# An antibody Fv against an MSMEG_0570 family protein

The target was an MSMEG_0570 family protein from Actinomycetes: MPEIVFRVRWPDASVQQCYSPSTVVEEFFVPGDSYPVAEFVDRSRTALNQASERVRRIYGFGCAQAAAQLADIEARAKSFEDGRVVVEGFER

The starting Fv, numbered sequentially along each chain, was: VH: QVQLVQSGAEVKKPGSSVKVSCKASGYTVSNAAVSWVRQAPGQGLEYLGIIDLEDDYTNYNEKFKGRVTITADKSTSTAYMELSSLRSEDTAVYYCARVEVDDDDDDDPIEVWGQGTMVTVSS VL: DVVMTQSPLSLPVTLGQPASISCRSSQSLLGFLGINFLYWFQQRPGQSPRRLIYEASNRASGVPDRFSGSGSGTDFTLKISRVEAEDVGVYYCMQSINDQKTFGQGTKLEIK

Folding the sequences together gives this model.
């Protein structure tokens, strides 16, 4: 599966380029939509876990970069009690 | 169930290229990948790279830096590994291995190996 | 890169006795979802390799239950509870914590 980046804007207007090892992440977000921070984290976790599962089963690779991306998303989310994350789009 | 049959042994001169084929027979699924591993005489196993048969994405061992190319022809169920600029230390048995995942049943991917192809590089 | 070190490199065993092979990695293989990206392969004389164990402790299909894998992080063990004549061969561990798979040197199991 081709790697993909999903670009997001956090409640403080900062922008993050989020790595995914698979385009399956496109099934979890609508470009241009916003999500409550907690929901964005939950969707990101599900998407990155599913992307990493195929890489694990087919390639046998541990996807350290996907794990690091999820950890970074989770860490950033701790700075926000409220607000929404805008998923601006995907980059190939 | 699935079996992998590789092309026959080859003798090559230094500086030339070799292309080894790996044909799958029997029932196969598209959610699969083919990896290549080599074994020099009396030595251990060395990973060369992998091709994802769903989208042809490839990954290579950095040691082989532009010398290895892995391709697949889905119409013939055949994967290929080409190694260029051959040296005597490339003398080895080259194996293909196929991993399949069946969406229907479980988390245990099926892994099958070809019989190996001896490539001898000598002057 | 991740270096895989096996011990012993040569393992003579009496038929029916247990065997144990150690594999140590230069980096932790504990990755996503708590999975250890460590695999064991068997290569019988004159044959292609065969996967025995995936993700440190799961037996591949068709592998007898006398084979077991254990360990986490950097230290892993393959055990054969009772060695049989068909178990003669070379055993390799392999890591795939990232996209650069590397194998151990191999352990040659022989019947004495």
């Amino acid at each position: 599966m081709p790697e993909i980046v999903f670009r997001v804007r956090w409640p403080d207007a900062s922008v993050q380029q989020c790595y995914s090892p698979s385009t399956v992440v496109e099934e979890f977000f609508v470009p241009g939509d916003s999500y409550p921070v907690a929901e964005f984290v939950d969707r990101s976790r599900t998407a990155l876990n599913q992307a990493s599962e195929r890489v694990r089963r087919i390639y046998g690779f541990g996807c350290a970069q996907a794990a690091a991306q999820l950890a970074d998303i989770e860490a950033r989310a701790k700075s926000f009690e409220d607000g929404r994350v805008v998923v601006e789009g995907f980059e190939r | 169930q699935v079996q992998l049959v590789q092309s026959g042994a080859e003798v090559k001169k230094p500086g030339s290229s070799v292309k080894v084929s790996c044909k799958a027979s029997g029932y196969t699924v598209s959610n699969a990948a083919v990896s290549w591993v080599r074994q020099a005489p009396g030595q251990g196993l060395e990973y060369l790279g992998i091709i994802d048969l769903e989208d042809d994405y490839t990954n290579y061992n950095e040691k082989f830096k532009g010398r290895v190319t892995i391709t697949a022809d889905k119409s013939t169920s055949t994967a290929y590994m080409e190694l260029s600029s051959l040296r005597s230390e490339d003398t080895a048995v080259y194996y293909c291995a196929r991993v399949e995942v069946d969406d229907d049943d479980d988390d245990d991917p099926i892994e099958v190996w070809g019989q190996g192809t001896m490539v001898t590089v000598s002057s | 890169d991740v270096v895989m070190t096996q011990s012993p490199l040569s393992l003579p065993v009496t038929l029916g006795q247990p065997a144990s092979i150690s594999c140590r990695s230069s980096q932790s293989l504990l990755g996503f979802l708590g999975i250890n990206f460590l695999y064991w392969f068997q290569q019988r004389p004159g044959q292609s390799p065969r996967r025995l164990i995936y993700e440190a402790s799961n037996r591949a299909s068709g592998v007898p239950d006398r084979f077991s894998g254990s360990g986490s992080g950097t230290d892993f063990t393959l055990k054969i509870s009772r060695v049989e004549a068909e178990d003669v061969g070379v055993y390799y561990c392999m890591q795939s914590i990232n996209d650069q798979k590397t194998f151990g040197q191999g352990t040659k199991l022989e019947i004495k």

All structures and binding effects were computed, not measured, and could be mistaken.

## Around the target's Ile58 and the Gly60–Gly62 loop

Trial 1 made light-chain Phe37Thr/Asp99Ile. Phe37 had rested against the target's Arg56, Gly60, Phe61 and Gly62, and Asp99 against its Phe61. Predicted binding improved, and the variant became the working design.

Thr37 met only target Gly62 and Ile99 grazed target Phe61, but light-chain Phe32 gained contact with target Leu48 and a backbone hydrogen bond to Gly62. Removing a bulky ring, and a charge beside a hydrophobic residue, may have let the loops settle together. Neither mutation was tested alone.

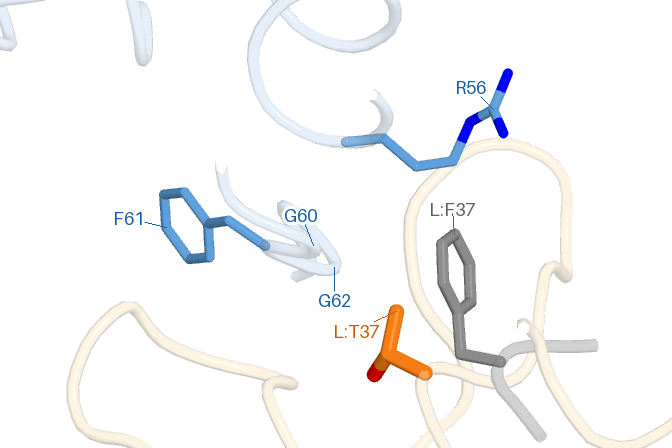
Light-chain Phe37Thr beside target Arg56 and Gly60–Gly62, with the old side chain gray, the new one orange and target residues blue. In every panel, a dashed line is a polar contact in that particular model; the text goes by what most predictions agree on, which may be fewer bonds.

Trial 2 paired heavy-chain Val99Tyr with light-chain Gly31Ser. Val99 had packed against target Ile58, while Gly31 skimmed target Gly62 and Ala64. When it came to this pair, modelled binding got much worse, and both mutations were dropped. No reliable pose emerged, so crowding by the larger side chains was only a possible explanation.

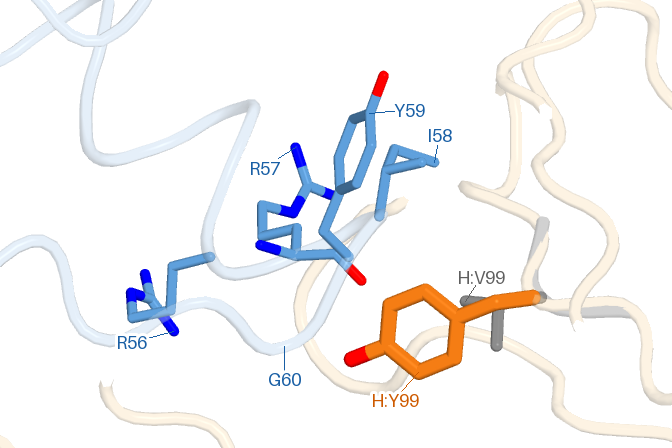
Heavy-chain Val99Tyr, laid onto the earlier pose, near target Arg56–Gly60.

Trial 3 made light-chain Gly31Leu/Asn98Leu. Gly31 had lain just within reach of target Gly62 and Ala64, and Asn98 of target Phe61. The variant was predicted to be strongly affinity-lowering and was set aside. Leu31 pressed against target Gly62 and Leu98 remained peripheral, while light-chain Phe32 lost target Leu48 and Asn49. A side chain in place of glycine may have disturbed the loop that positioned this ring.

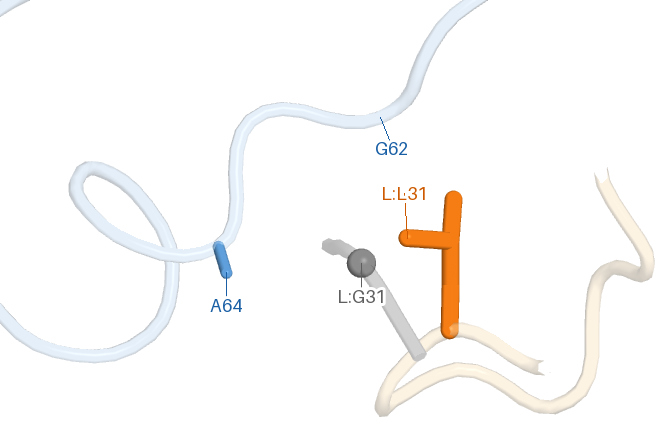
Light-chain Gly31Leu beside target Gly62 and Ala64.

Trial 4 turned to heavy-chain Ala33Leu with light-chain Gly31Ala. Ala33 had brushed target Ile58, and Gly31 the target's Gly62 and Ala64. The pair badly hurt predicted binding and was not kept. The complex could not be modelled with confidence. Serine, leucine and alanine had now all fared poorly at light-chain position 31, suggesting a need for glycine's small size or backbone freedom, although each came with a second mutation.

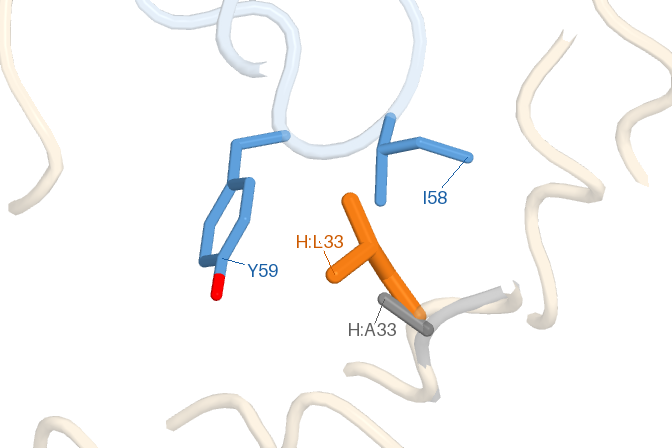
Heavy-chain Ala33Leu, laid onto the earlier pose, near target Ile58 and Tyr59.

## The target's Arg54 helix and the light-chain loops

Trial 5 combined heavy-chain Asn31Asp with light-chain Ser96Gly. Asn31 had hydrogen-bonded to target Arg54 and touched Ile58, while Ser96 bonded to the target backbone at Gly60 and Gly62. Following these mutations, computed binding was enhanced, and both joined the working design.

Asp31 formed a salt bridge with target Arg54 and still touched Ile58. Gly96 kept only the bond to target Gly62, which needed no side chain. Pairing a carboxylate with arginine was a plausible source of the gain, though the room freed by glycine could also have mattered.

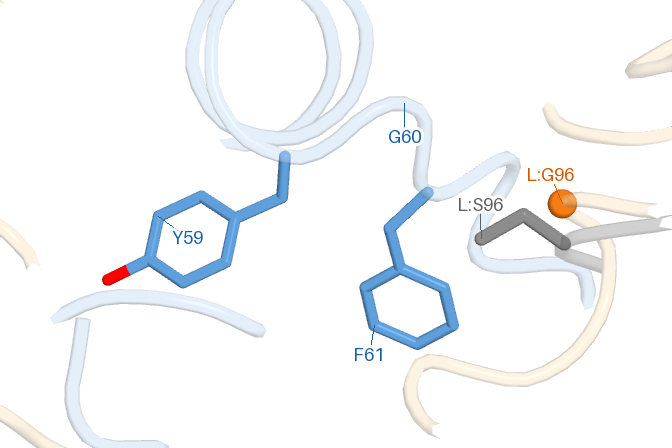
Light-chain Ser96Gly beside target Tyr59, Gly60 and Phe61.

Trial 6 made heavy-chain Glu54Phe and light-chain Phe32Ser. Glu54 had formed a salt bridge with target Arg54. Phe32 had lain against the target's Leu48, Asn49, Ser52, Ala66, Ala67 and Leu70, with a backbone bond to Gly62. Predicted binding deteriorated sharply, and the working design stood.

Phe54 scarcely reached target Arg54, and Ser32 offered just a hydrogen bond to the backbone of target Cys63. The lost charge pair, the uncovered and largely nonpolar patch, or both probably explained the decline.

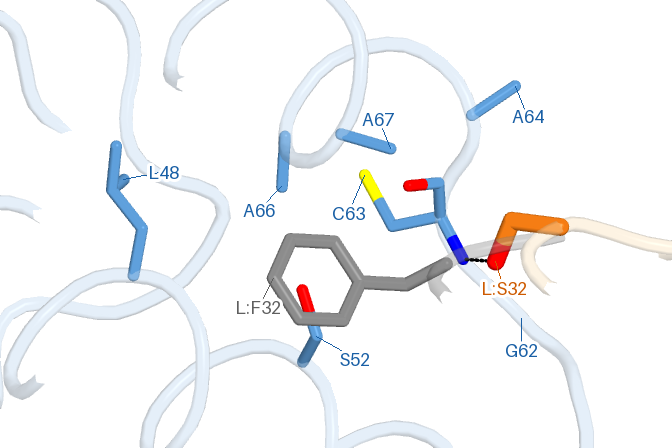
Light-chain Phe32Ser among target Leu48, Ser52, Cys63, Ala66 and Ala67.

Trial 7 paired heavy-chain Val101Thr with the light-chain reversion Ile99Asp. Val101 had contacted target Arg57 and Ile58, and Ile99 by now touched target Met1, Tyr59 and Phe61. For this pair, expected binding got much worse, and neither was retained.

Thr101 kept only target Ile58, Asp99 kept only target Phe61, and heavy-chain Asp52 lost its salt bridge to target Arg54. Both mutations put polar groups where hydrocarbon had packed, likely incurring a cost for shedding water without new bonds to repay it.

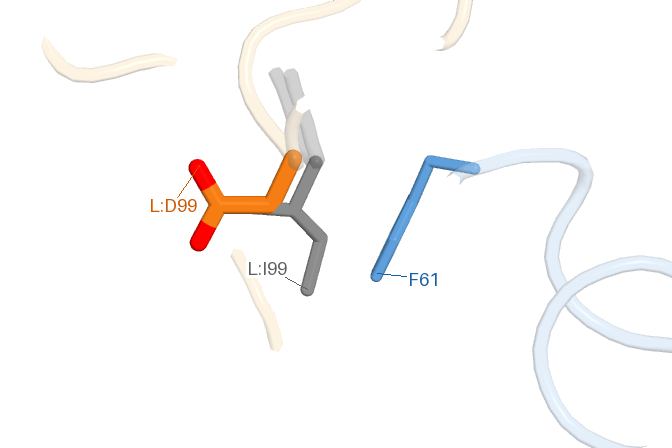
Light-chain Ile99Asp beside target Phe61, with the old binder laid onto the new pose.

Trial 8 made light-chain Phe32Ser/Ile99Pro. Phe32 had covered the target patch around Leu48 and Ala67, and Ile99 had met target Met1, Tyr59 and Phe61. The variant was modelled as strongly affinity-lowering and was discarded. There was no dependable pose to inspect, but a second poor result with Ser32 was consistent with a need for the ring. Proline might also have strained its own loop.

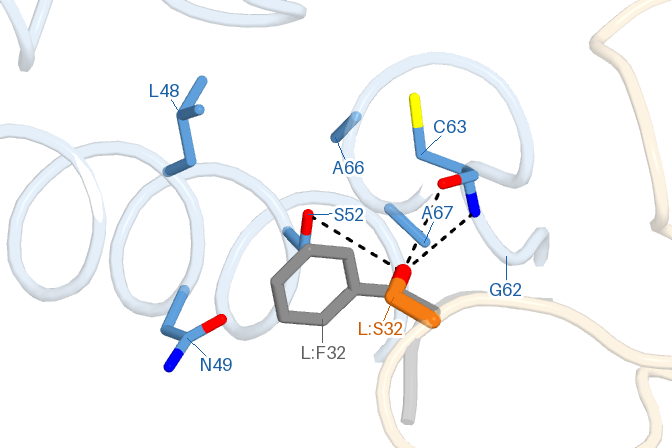
Light-chain Phe32Ser near target Leu48, Asn49, Ser52 and Ala67.

## The heavy chain, from the target's N-terminus to Tyr59

Trial 9 concerned heavy-chain Asp55Glu/Val99Thr. Asp55 had hydrogen-bonded to the backbone of target Met1, and Val99 had leaned on target Ile58. The pair helped predicted binding and entered the working design.

Glu55 packed against target Pro2, Ser22 and Thr23, hydrogen-bonding to the last two and to the Thr23 backbone. Thr99, similar to valine in size, retained target Ile58, while heavy-chain Glu54 lost its salt bridge. Glutamate's extra methylene probably brought its carboxylate within reach of new partners, though its contribution was not isolated.

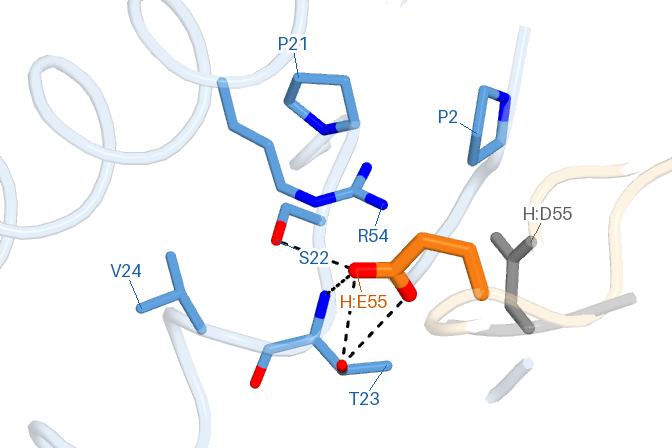
Heavy-chain Asp55Glu near target Pro2, Ser22, Thr23 and Arg54, with the old binder laid onto the new pose.

Trial 10 combined heavy-chain Ala33Trp with light-chain Ile97Leu. Ala33 now sat against target Ile58, and Ile97 only grazed target Phe61. Following these mutations, computed binding was greatly reduced, and both were dropped. As with leucine at heavy-chain position 33, no trustworthy pose was found, suggesting little room beyond alanine's methyl group.

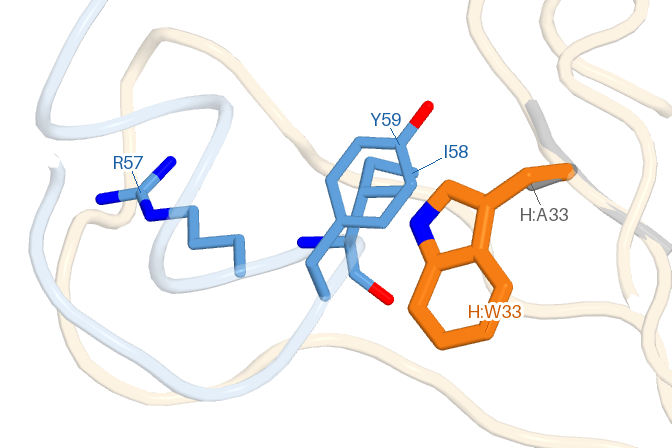
Heavy-chain Ala33Trp, laid onto the earlier pose, near target Arg57, Ile58 and Tyr59.

Trial 11 made heavy-chain Tyr57Phe/Asp102Glu. Tyr57 had touched target Met1, Pro2 and Tyr59 and bonded to the Met1 backbone, while Asp102 hardly reached target Arg57. Predicted binding remained comparable, and the working design was left unchanged.

Phe57 preserved the packing without the hydrogen bond, and the Glu102 backbone bonded to target Arg57. The ring seemed to matter more than its hydroxyl, unless the new bond offset the loss.

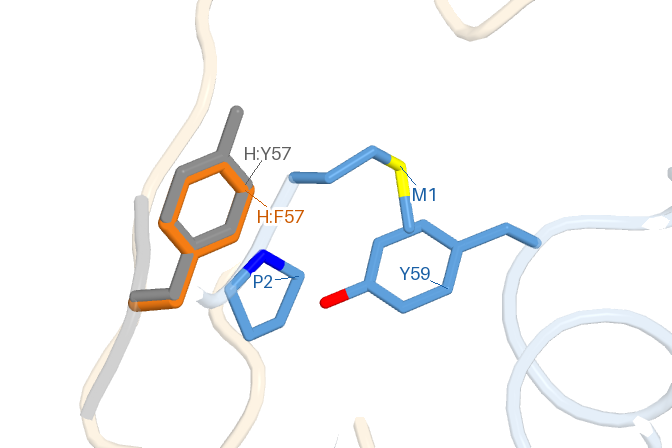
Heavy-chain Tyr57Phe beside target Met1, Pro2 and Tyr59.

Trial 12 paired heavy-chain Glu55Lys with light-chain Ile97Leu. Glu55 had engaged target Pro2, Ser22 and Thr23, and Ile97 had skimmed target Phe61. Here, modelled binding got much worse, and the pair was rejected.

Lys55 kept target Pro2 and a bond to Thr23, but lost Ser22 and lay against Arg54. Leu97 made only glancing contacts. Lost hydrogen bonds and neighbouring positive charges were likely causes, although Ile97Leu had appeared in another poor variant and could not be cleared.

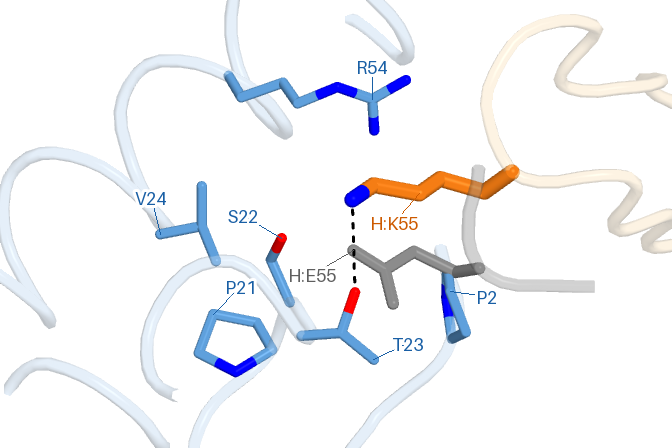
Heavy-chain Glu55Lys near target Pro2, Ser22, Thr23 and Arg54.

Trial 13 made heavy-chain Ile50Phe/Tyr57Trp. Both old residues had touched target Tyr59, and Tyr57 also held target Met1 and Pro2. The variant was predicted to be affinity-lowering and was not adopted. The new residues kept the same partners, so the contacts did not explain the decline.

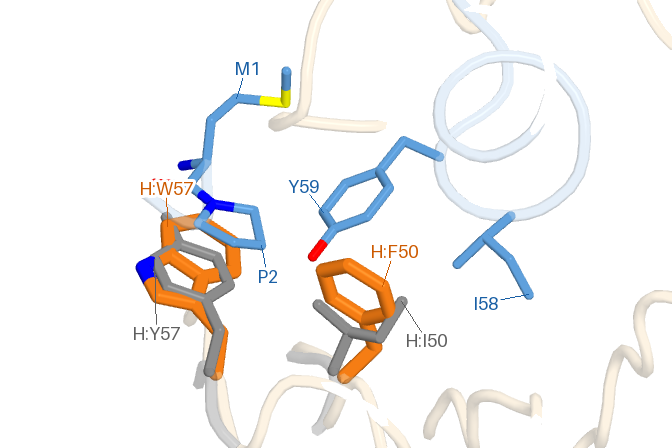
Heavy-chain Ile50Phe/Tyr57Trp beside target Met1, Pro2, Ile58 and Tyr59.

Trial 14 turned to heavy-chain Tyr57Gln/Asp105Gly. Tyr57 had spanned target Met1, Pro2 and Tyr59, and the Asp105 backbone had bonded to target Arg57. The pair hurt expected binding and was left behind.

Gly105 preserved its backbone bond. Gln57 touched target Pro2 and bonded to the Glu3 backbone, but gave up Met1 and Tyr59. A flexible amide was probably a poor substitute for the flat ring, though the change in charge and flexibility at position 105 might have contributed.

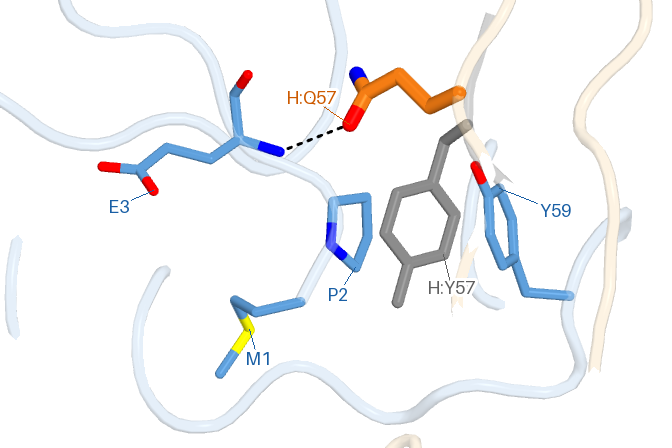
Heavy-chain Tyr57Gln beside target Met1, Pro2, Glu3 and Tyr59.

Trial 15 made heavy-chain Asp31Gln/Glu55Gln. Asp31 had formed a salt bridge with target Arg54, and Glu55 had bonded to target Ser22 and Thr23. Following these mutations, predicted binding was reduced, and both acids stayed in the working design.

Gln31 held target Arg54 by a hydrogen bond instead, and Gln55 kept its bonds to target Thr23 but not Ser22. Since much of the packing survived, the result suggested that negative charge mattered at one or both positions.

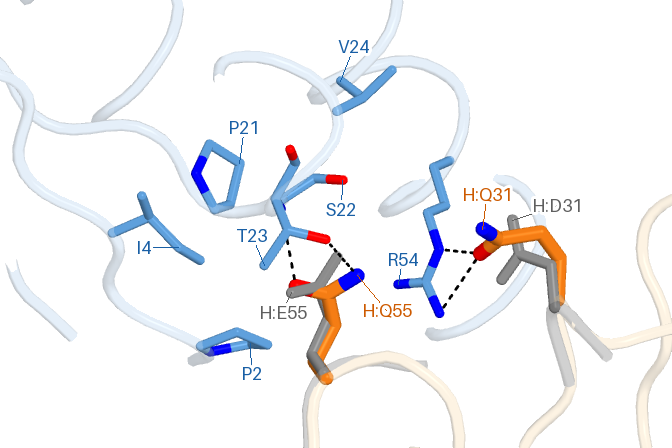
Heavy-chain Asp31Gln/Glu55Gln near target Pro2, Ser22, Thr23 and Arg54.

Trial 16 made heavy-chain Asp52Pro/Tyr57Pro. Asp52 had supplied a salt bridge to target Arg54 and a hydrogen bond to Tyr59, while Tyr57 rested on target Met1, Pro2 and Tyr59. Computed binding deteriorated greatly, and the pair was discarded.

The pose shifted. Pro52 touched target Ile58 and Tyr59 without either polar interaction, while Pro57 met target Met1 and Pro2 and bonded through its backbone to Tyr59. Besides removing a charge and a ring, two prolines may have reshaped the loop.

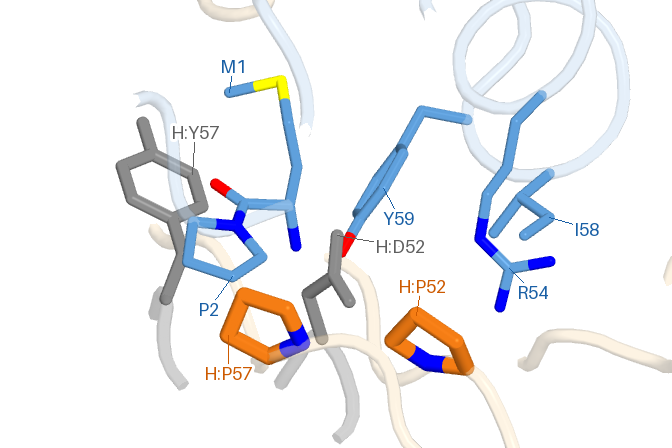
Heavy-chain Asp52Pro/Tyr57Pro near target Met1, Pro2, Arg54, Ile58 and Tyr59.

## The interface as a whole

The best design came from trial 9 and was predicted to bind far better than the start. It carried heavy-chain Asn31Asp/Asp55Glu/Val99Thr and light-chain Phe37Thr/Ser96Gly/Asp99Ile.

Its sequence was: VH: QVQLVQSGAEVKKPGSSVKVSCKASGYTVSDAAVSWVRQAPGQGLEYLGIIDLEEDYTNYNEKFKGRVTITADKSTSTAYMELSSLRSEDTAVYYCARTEVDDDDDDDPIEVWGQGTMVTVSS VL: DVVMTQSPLSLPVTLGQPASISCRSSQSLLGFLGINTLYWFQQRPGQSPRRLIYEASNRASGVPDRFSGSGSGTDFTLKISRVEAEDVGVYYCMQGINIQKTFGQGTKLEIK

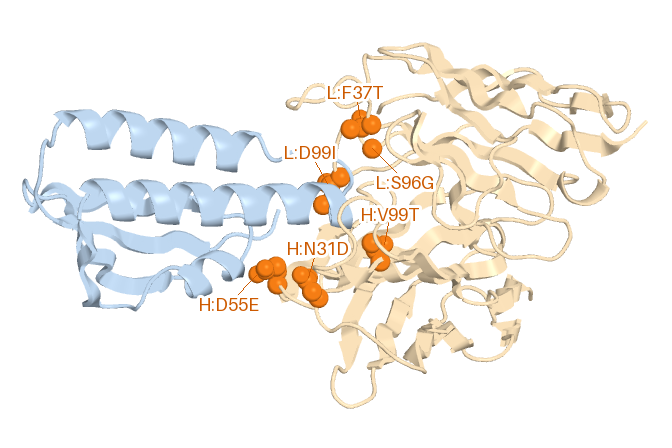
The final complex, with the target pale blue, the binder pale orange and side chains that differ from the start as orange spheres.

The predictions favored acids facing the target's arginines and hydroxyls: heavy-chain Asp31 and Asp52 at target Arg54, and heavy-chain Glu55 at target Ser22 and Thr23. Light-chain Glu55, never varied, paired with target Arg56. They also favored hydrophobic packing from heavy-chain Val101 on target Ile58, light-chain Ile99 on target Tyr59 and Phe61, light-chain Phe32 near target Ala67, and tyrosine or phenylalanine at heavy-chain position 57.

Small residues were preferred at heavy-chain positions 33 and 99 and light-chain positions 31, 37 and 96. Because mutations came in pairs, each preference remained an inference. On balance, the predictions argued against adding bulk at those sites, making the hydrophobic contacts polar, neutralizing or reversing the acids around target Arg54, and putting proline at the contact positions tested.